# A minibinder against a bacterial RNase H type-1 domain

The target was a bacterial RNase H type-1 domain-containing protein, and the sequence used may represent only one domain of it.

Target sequence: MTRELVVEADGGSRGNPGPAAGGAVVIDPASGEVLAEVGVWVGVATNNVAEYSGMLAGVRRALEIEPNAHLTVRMDSKLVVEQMMGRWKIKHPAMAELAHEARLLLTGTPVRFEWVPRLQNSRADKCANDAMDARASFSR

The site on the target included a polar, acidic patch around Asp10, Asn47, Asn48, Glu51, Asp76 and Ser77. Leu79, Trp88 and Trp115 offered nonpolar surface, while Lys78, Lys89, Lys91 and Arg118 supplied positive charge. The binder was a helical minibinder of 65 residues.

Starting sequence: QTEEEISFEEMKEEVEKMVKEGKDGHDILEAADNYSKDSGHDFFKEAIDFLASFDPLRDFLRDYQ

Folding the sequences together gives this model.
């Protein structure tokens, strides 16, 4: 039985800083089925904080679905991908806090972070926009 | 000239403008990332190398190279 899940994650801010939200989808790569959609309303924040928030929410949801999952996290933010893979330092305190929380959650979980271009991340982008439009978090 | 090269040149023009305007280093990094992700080509690391050539950004970017 495969225990692999894919998380697509994104975030956005309208004004940067401004009204901001993260978004993520959890996918079963074997079937292509979307198992969950998550939006995280973060209030006033930057794009990067929103992206980290979406990533954290996506990872959390994936591990709720399958605690023993092997995760591939796909994002169109090279900064987040490189920082989470340990190749770049995290200087911004808010991002460092979210990254630390994500790493604690991922303790013992095989995980890869992959960069993808924006057009290949549209489902997570929609979740972030839905949360911004609603000014509310959701999990569906 | 490829679409990647065109997008990279457009990024360089926008970044030069942002540096002259005194924009924050985080905003400039985000703009460069957006050009890369929108183009479909991963040239963000090359963009950081270019950005590091500007004196105001050099110290800020040291940890991203």
């Amino acid at each position: 039985m495969t225990r692999e899940l894919v998380v697509e994650a994104d975030g956005g801010s309208r004004g940067n800083p401004g009204p901001a939200a993260g978004g993520a989808v959890v996918i079963d790569p074997a079937s292509g089925e979307v198992l969950a959609e998550v939006g995280v309303w973060v209030g006033v924040a930057t794009n990067n904080v929103a992206e980290y928030s979406g990533m954290l929410a996506g990872v959390r949801r994936a591990l709720e679905i399958e605690p023993n999952a092997h995760l591939t996290v796909r994002m169109d933010s090279k900064l987040v991908v490189e920082q989470m893979m340990g190749r770049w330092k995290i200087k911004h305190p808010a991002m460092a806090e979210l990254a630390h929380e994500a790493r604690l959650l991922l303790t013992g979980t095989p995980v890869r972070f992959e960069w993808v271009p924006r057009l290949q991340n549209s489902r997570a982008d929609k979740c972030a926009n839905d949360a911004m439009d609603a000014r509310a978090s959701f999990s569906r | 000239q490829t679409e990647e090269e065109i997008s990279f040149e457009e990024m360089k023009e926008e970044v030069e403008k942002m540096v002259k305007e005194g924009k924050d280093g985080h905003d400039i990094l985000e703009a460069a990332d957006n050009y890369s992700k929108d183009s479909g080509h991963d040239f963000f690391k090359e963009a950081i190398d270019f950005l590091a050539s500007f004196d105001p950004l050099r110290d800020f970017l040291r940890d991203y190279q």

All structures and outcomes here were computed rather than measured, so every statement about binding is a prediction. Each step made one or two replacements in the running best, and these were carried forward only if the variant ranked higher.

## The binder's helix 4 and other helical positions

Step 1 examined Lys37Asn with Asp59Tyr, and the result was a loss of predicted binding relative to the running best, then the starting design. The replacements removed a positive charge from helix 2 and a negative charge from helix 4. Neither design could be placed reliably on the target, so contacts could not explain the difference. Both replacements were dropped.

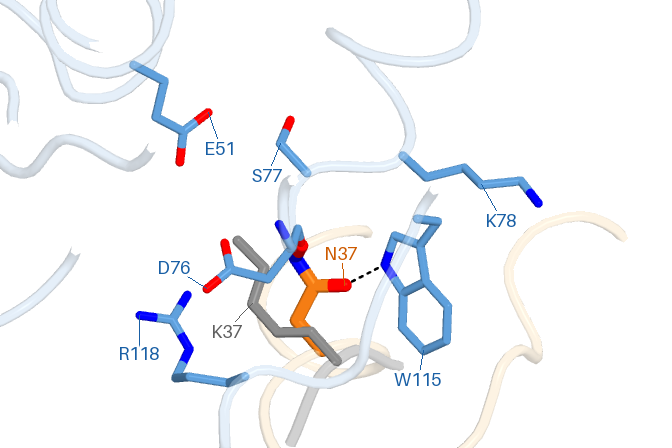
Lys37Asn is shown with the old side chain in gray, the new one in orange and target residues, including Glu51, Asp76 and Ser77, in blue. In every panel, a dashed line is a polar contact in that particular model; only those that persist from model to model count as bonds in the text.

In step 2, predicted binding strength for the Leu61Ile variant seemed higher than for the running best, and the replacement was kept. The binder now took up a well-defined position on the target, although Ile61, in helix 4, made no lasting contact with it. The effect may have been indirect, with the differently branched side chain adjusting the binder's own packing.

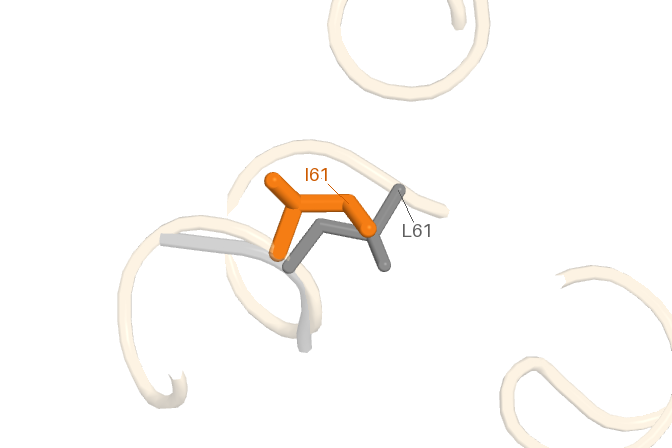
Leu61Ile is shown with no target residue near enough to be drawn.

## The loop facing target Trp115 and the binder's outer helices

Under Asp42Ile and Phe60Asp, in step 3, the modelled affinity moved sharply downward. Asp42, in the loop after helix 2, had rested against target Lys78 and Trp115 and formed a salt bridge with the lysine, which isoleucine cannot do. Phe60 had no stable target contact, but a charge there might have disturbed helix 4. Either change could explain why this rejected variant lacked a credible binding mode.

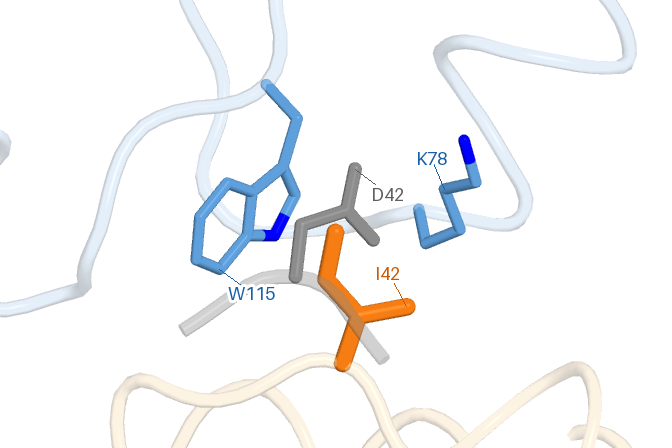
Asp42Ile is shown beside target Lys78 and Trp115.

The Glu14Leu and Tyr64Leu mutant of step 4 was expected to bind about as well as the running best, and was not retained. Position 14, in helix 1, made no consistent target contact in either form. Binder Tyr64 had lain against target Leu79, Trp88 and Lys91, whereas the smaller leucine packed only with Trp88. The hydrogen bond between its backbone and that of target Lys89 survived, which may explain the tolerance. Elsewhere, binder Asp33 gained a hydrogen bond to the backbone of target Lys78.

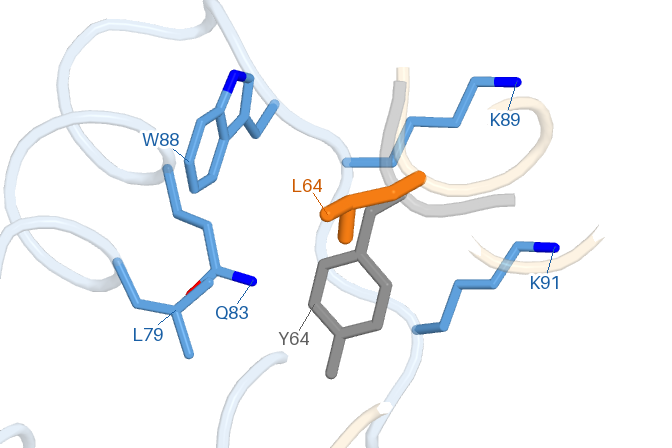
Tyr64Leu is shown with target Leu79, Gln83, Trp88, Lys89 and Lys91.

When the binder took on Gly40Met and Asp42Met in step 5, its predicted engagement was severely impaired, and the pair was discarded. Gly40 had only grazed target Trp115 and Pro117, but glycine allows loop shapes that larger residues resist. Methionine at 42 also removed the charge that paired with target Lys78. No reliable complex emerged, and the two effects could not be separated.

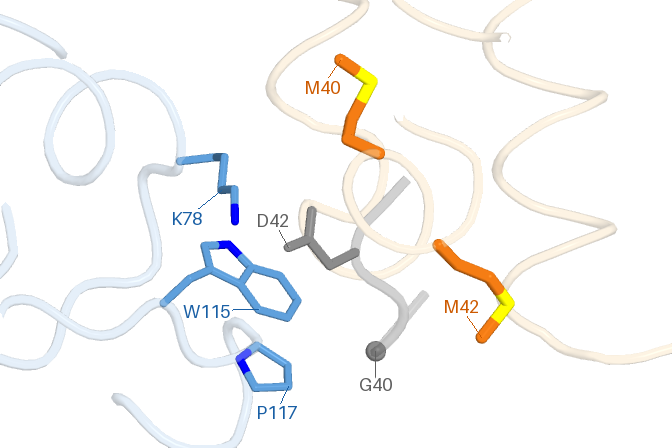
Gly40Met and Asp42Met are overlaid on the earlier design's pose, near target Lys78, Trp115 and Pro117.

Step 6 evaluated Ser36Phe with His41Tyr, which badly hurt computed binding and was set aside. Ser36 in helix 2 and His41 in the loop had each only brushed target Trp115. Larger aromatic side chains may have crowded this corner, but the variant's placement was too uncertain to show it.

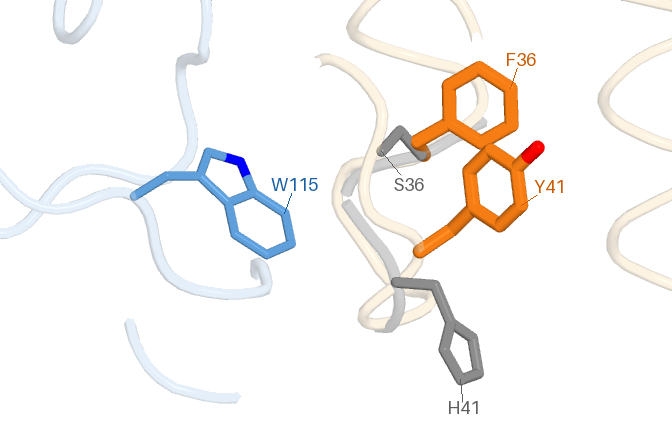
Ser36Phe and His41Tyr are shown next to target Trp115.

## Contacts with target Arg118 and Trp88

Step 7 examined Asp38Gln, and the predicted result was near parity with the running best, which stayed in place. The neutral amide turned a salt bridge from helix 2 to target Arg118 into a hydrogen bond. Binder Glu30 exchanged hydrogen bonds to target Asn16 and Asn47 for packing against Asn48, and binder Lys37 lost its hydrogen bond to the backbone of target Asp76. Binder Asp33 gained a hydrogen bond to target Ser77 but came near the like charge of Glu51. These shifts apparently cancelled out.

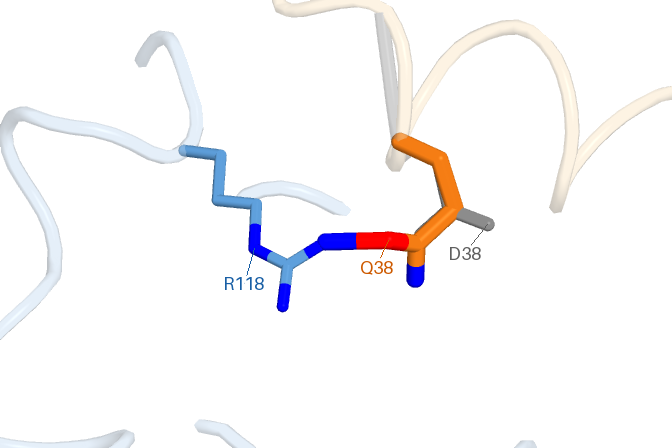
Asp38Gln is shown with target Arg118, with the old binder overlaid on the new pose.

In step 8, modelled binding strength for Asp38Gln with Ile48Val seemed higher than for the running best, and both were carried forward. Gln38 now only skimmed target Arg118, while Val48, in helix 3, sat against target Trp88 as isoleucine had. Most of the shifts along helix 2 recurred, and binder Leu29 gained packing against target Leu79. Because Asp38Gln alone had made little difference, the valine probably supplied the gain, perhaps because its smaller size let the binder settle more snugly.

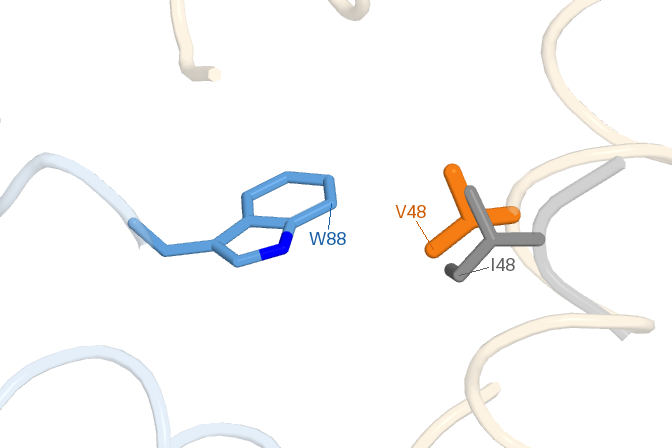
Ile48Val is shown against target Trp88.

## Helices 2 and 3 across the target's polar patch and Leu79

Under Glu30Arg and Phe44Ile, in step 9, the predicted affinity fell steeply. Binder Glu30 had packed against and hydrogen-bonded to target Asn48, and Phe44 had covered target Lys78, Leu79 and Trp88. Arginine reversed a charge, while isoleucine gave up a broad aromatic face suited to that nonpolar surface. Either could have cost the binder its defined position, and neither was kept.

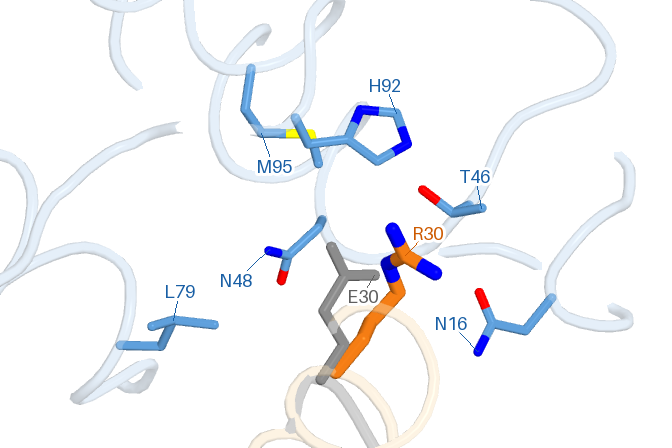
Glu30Arg is overlaid on the earlier design's pose, among target residues including Asn16, Thr46 and Asn48.

The Asp33Ser and Val48Phe mutant of step 10 was expected to bind far less avidly than the running best, and was rejected. Despite lying near target Glu51, binder Asp33 had hydrogen-bonded to target Ser77 and the backbone of Lys78 and Leu79, while also packing against Leu79. Serine may have been too short for this network, and phenylalanine too large for the space beside target Trp88. There was no dependable model of the complex to decide between them.

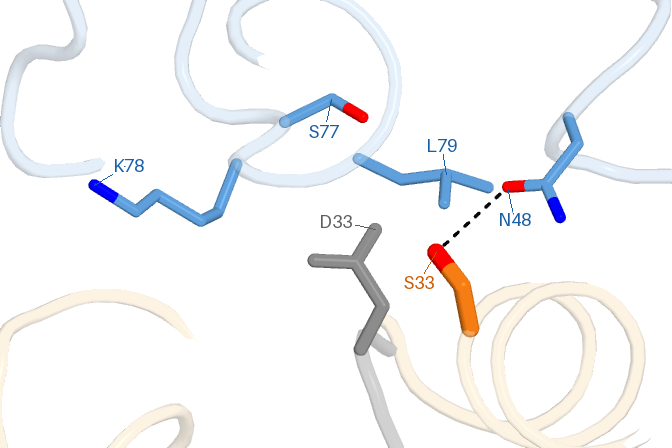
Asp33Ser is shown with target Asn48, Ser77, Lys78 and Leu79.

With Glu30Asp and Asp33Glu in step 11, the binder's computed engagement was greatly weakened, and the running best stood. Both replacements preserved charge, but one shortened the side chain reaching target Asn48 and the other lengthened the one meeting Ser77. The variant found no clear placement, suggesting that reach mattered at one or both positions.

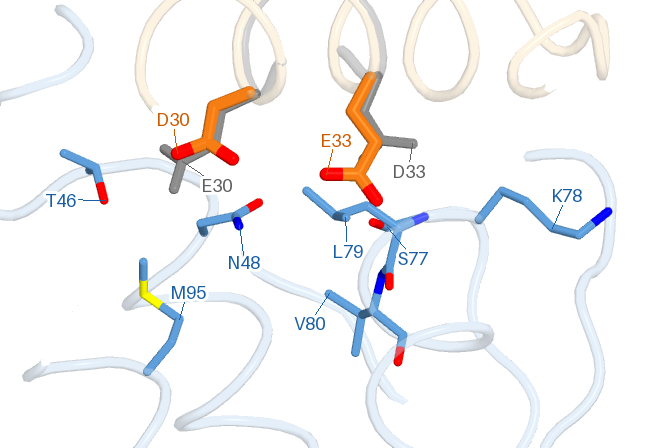
Glu30Asp and Asp33Glu are overlaid on the earlier design's pose, near target residues including Asn48, Ser77, Lys78 and Leu79.

Step 12 evaluated Asp33Val alone, which severely hurt predicted binding and was dropped. Valine removed the negative charge near target Glu51, but its side chain could not hydrogen-bond to target Ser77 or the adjoining backbone. The binder no longer docked convincingly, so those polar contacts probably outweighed any relief from repulsion.

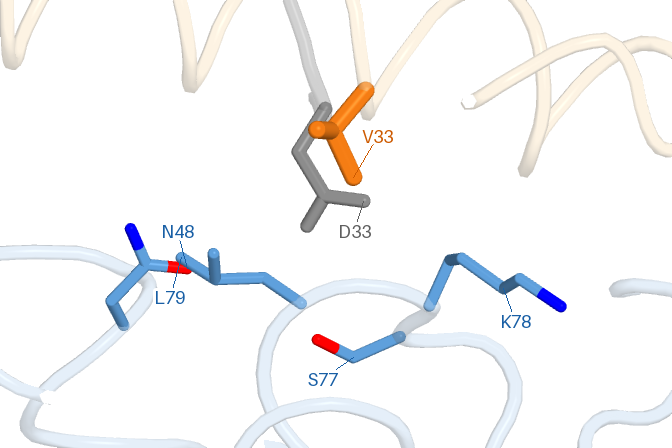
Asp33Val is shown beside target Asn48, Ser77, Lys78 and Leu79.

Step 13 examined Leu29Trp with Lys37Arg, and the result was a large loss in modelled binding. Binder Leu29 had fitted against target Leu79 and Trp88, and Lys37 had formed salt bridges with target Asp10, Glu51 and Asp76. Tryptophan may have overfilled the nonpolar contact, or arginine's broad, flat tip may have suited the acidic cluster less well than lysine's compact one. The variant had no trustworthy binding geometry and was discarded.

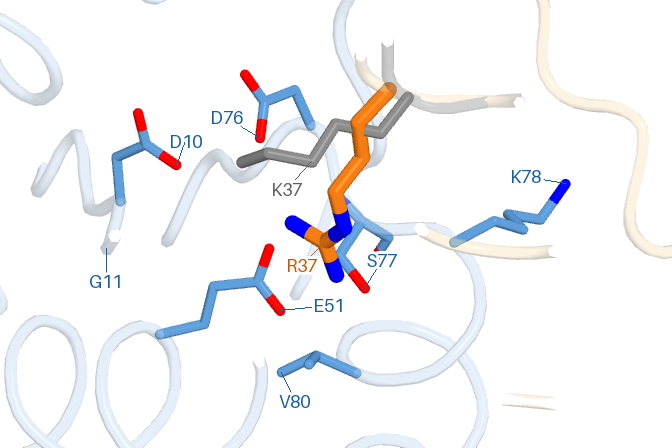
Lys37Arg is overlaid on the earlier design's pose, with target residues including Asp10, Glu51 and Asp76.

## The target surface from Ser77 to Met95

In step 14, predicted binding strength for His26Thr with Asp63Glu seemed far lower than for the running best, and neither was retained. His26, in helix 2, had leaned on target His92 and Met95, which the smaller threonine might not reach. Binder Asp63 had hydrogen-bonded to target Lys89 through its own backbone, as glutamate could in principle also do. With the variant's placement uncertain, the cause remained open.

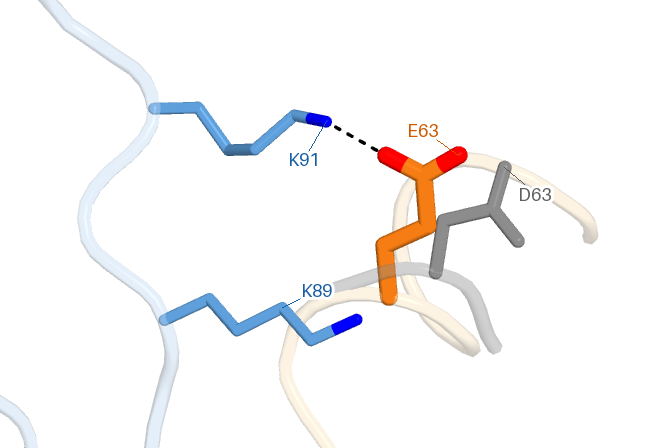
Asp63Glu is shown with target Lys89 and Lys91.

Under Val48Tyr, in step 15, the computed affinity dropped sharply, so valine stayed. Valine had nestled against target Trp88, whereas the tyrosine variant gave no reliable complex. Limited room was a plausible reason, consistent with valine's apparent advantage over isoleucine and the poor showing of the pair containing phenylalanine.

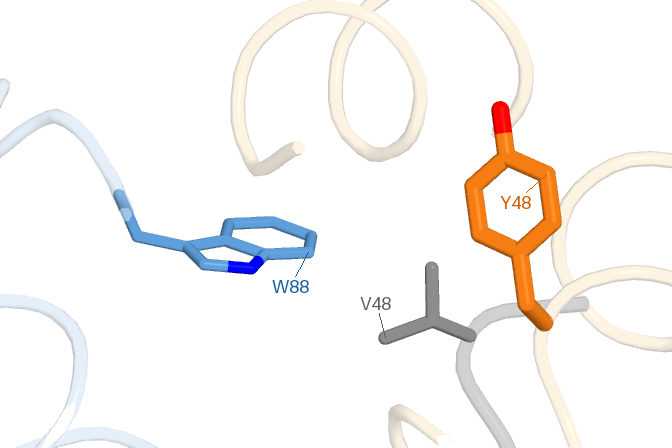
Val48Tyr is overlaid on the earlier design's pose, beside target Trp88.

The His26Asp and Tyr64Leu mutant of step 16 was predicted to bind more avidly, and became the running best. Asp26 gave up histidine's packing against target His92 and Met95 for glancing contact with Lys91 and His92, though its charge may have complemented the lysine. Leu64 kept tyrosine's contacts with target Trp88 and Lys91 and the backbone hydrogen bond to Lys89, and added packing against Lys89. Tyr64Leu had earlier appeared in a pair that brought no gain, on a different background, so neither replacement could be credited alone.

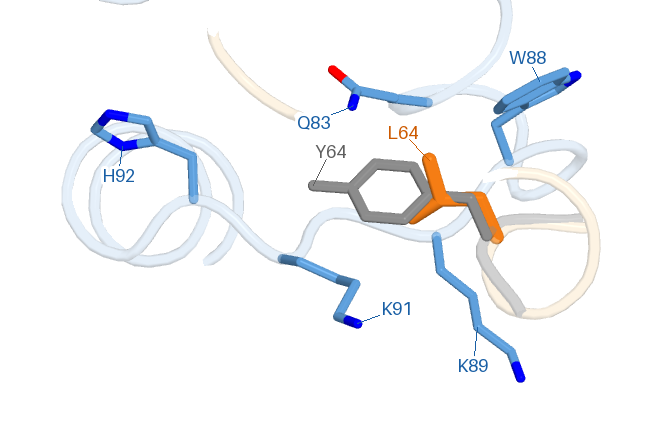
Tyr64Leu is shown among target Gln83, Trp88, Lys89, Lys91 and His92.

When the binder took on Asp26His and Asp33Asn in step 17, its predicted engagement was enhanced, and both were kept. The restored His26 packed against target Lys91 and His92. Asn33 lost the hydrogen bond to the backbone of target Lys78 but retained those to Ser77 and the Leu79 backbone, along with the Leu79 packing. Similar to aspartate in shape but neutral, it no longer placed a like charge near target Glu51. That relief plausibly helped, although it was not tested separately. Binder Gln38 also gained a hydrogen bond to target Arg118.

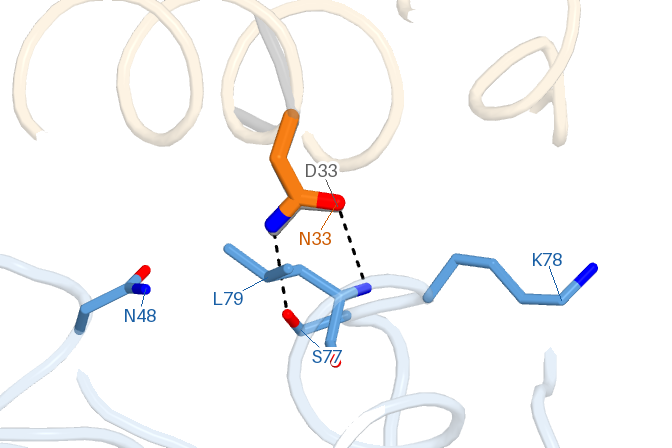
Asp33Asn is shown with target Asn48, Ser77, Lys78 and Leu79.

## The whole interface

The step 17 design was the overall best, with predicted binding far better than that of the start. It carried Asp33Asn, Asp38Gln, Ile48Val, Leu61Ile and Tyr64Leu, and its interface was modelled with confidence.

Final sequence: QTEEEISFEEMKEEVEKMVKEGKDGHDILEAANNYSKQSGHDFFKEAVDFLASFDPLRDFIRDLQ

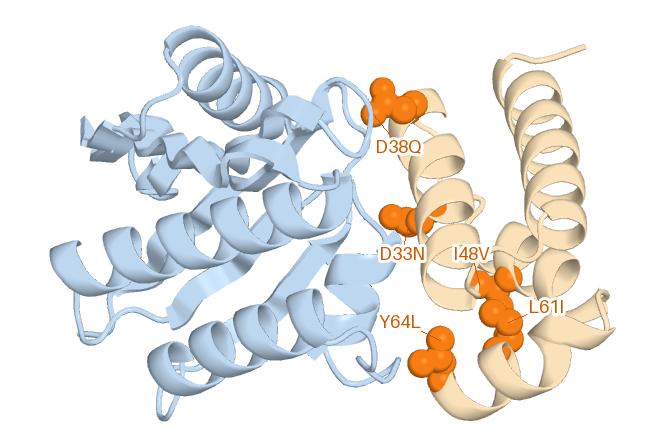
The final complex is shown with the target in pale blue, the binder in pale orange and the side chains that differ from the start as orange spheres.

The predictions favored a binder whose helix 2 matched the target's polar patch in both charge and reach. Binder Lys37 met target Asp10, Glu51 and Asp76, while a neutral Asn33 hydrogen-bonded to target Ser77 and the Leu79 backbone. Binder Glu30, Asn34 and Gln38 met target Asn48, Asn47 and Arg118, respectively, and the loop's acidic Asp42 paired with target Lys78.

Around target Leu79 and Trp88, they favored closely fitted nonpolar side chains on the binder: leucine at 29, phenylalanine at 44 and a small valine at 48. Leucine or tyrosine served at 64, where the backbone bonded to target Lys89. His26 rested against target Lys91 and His92, and isoleucine was preferred to leucine at 61 despite making no lasting target contact.

The clearest choices to avoid, each tested alone, were valine at 33 and tyrosine at 48. On the less direct evidence of paired replacements, the predictions also disfavored changing Lys37, Asp42 or Phe44, altering side-chain length at 30 and 33, and adding bulk at 29 or around the loop facing target Trp115.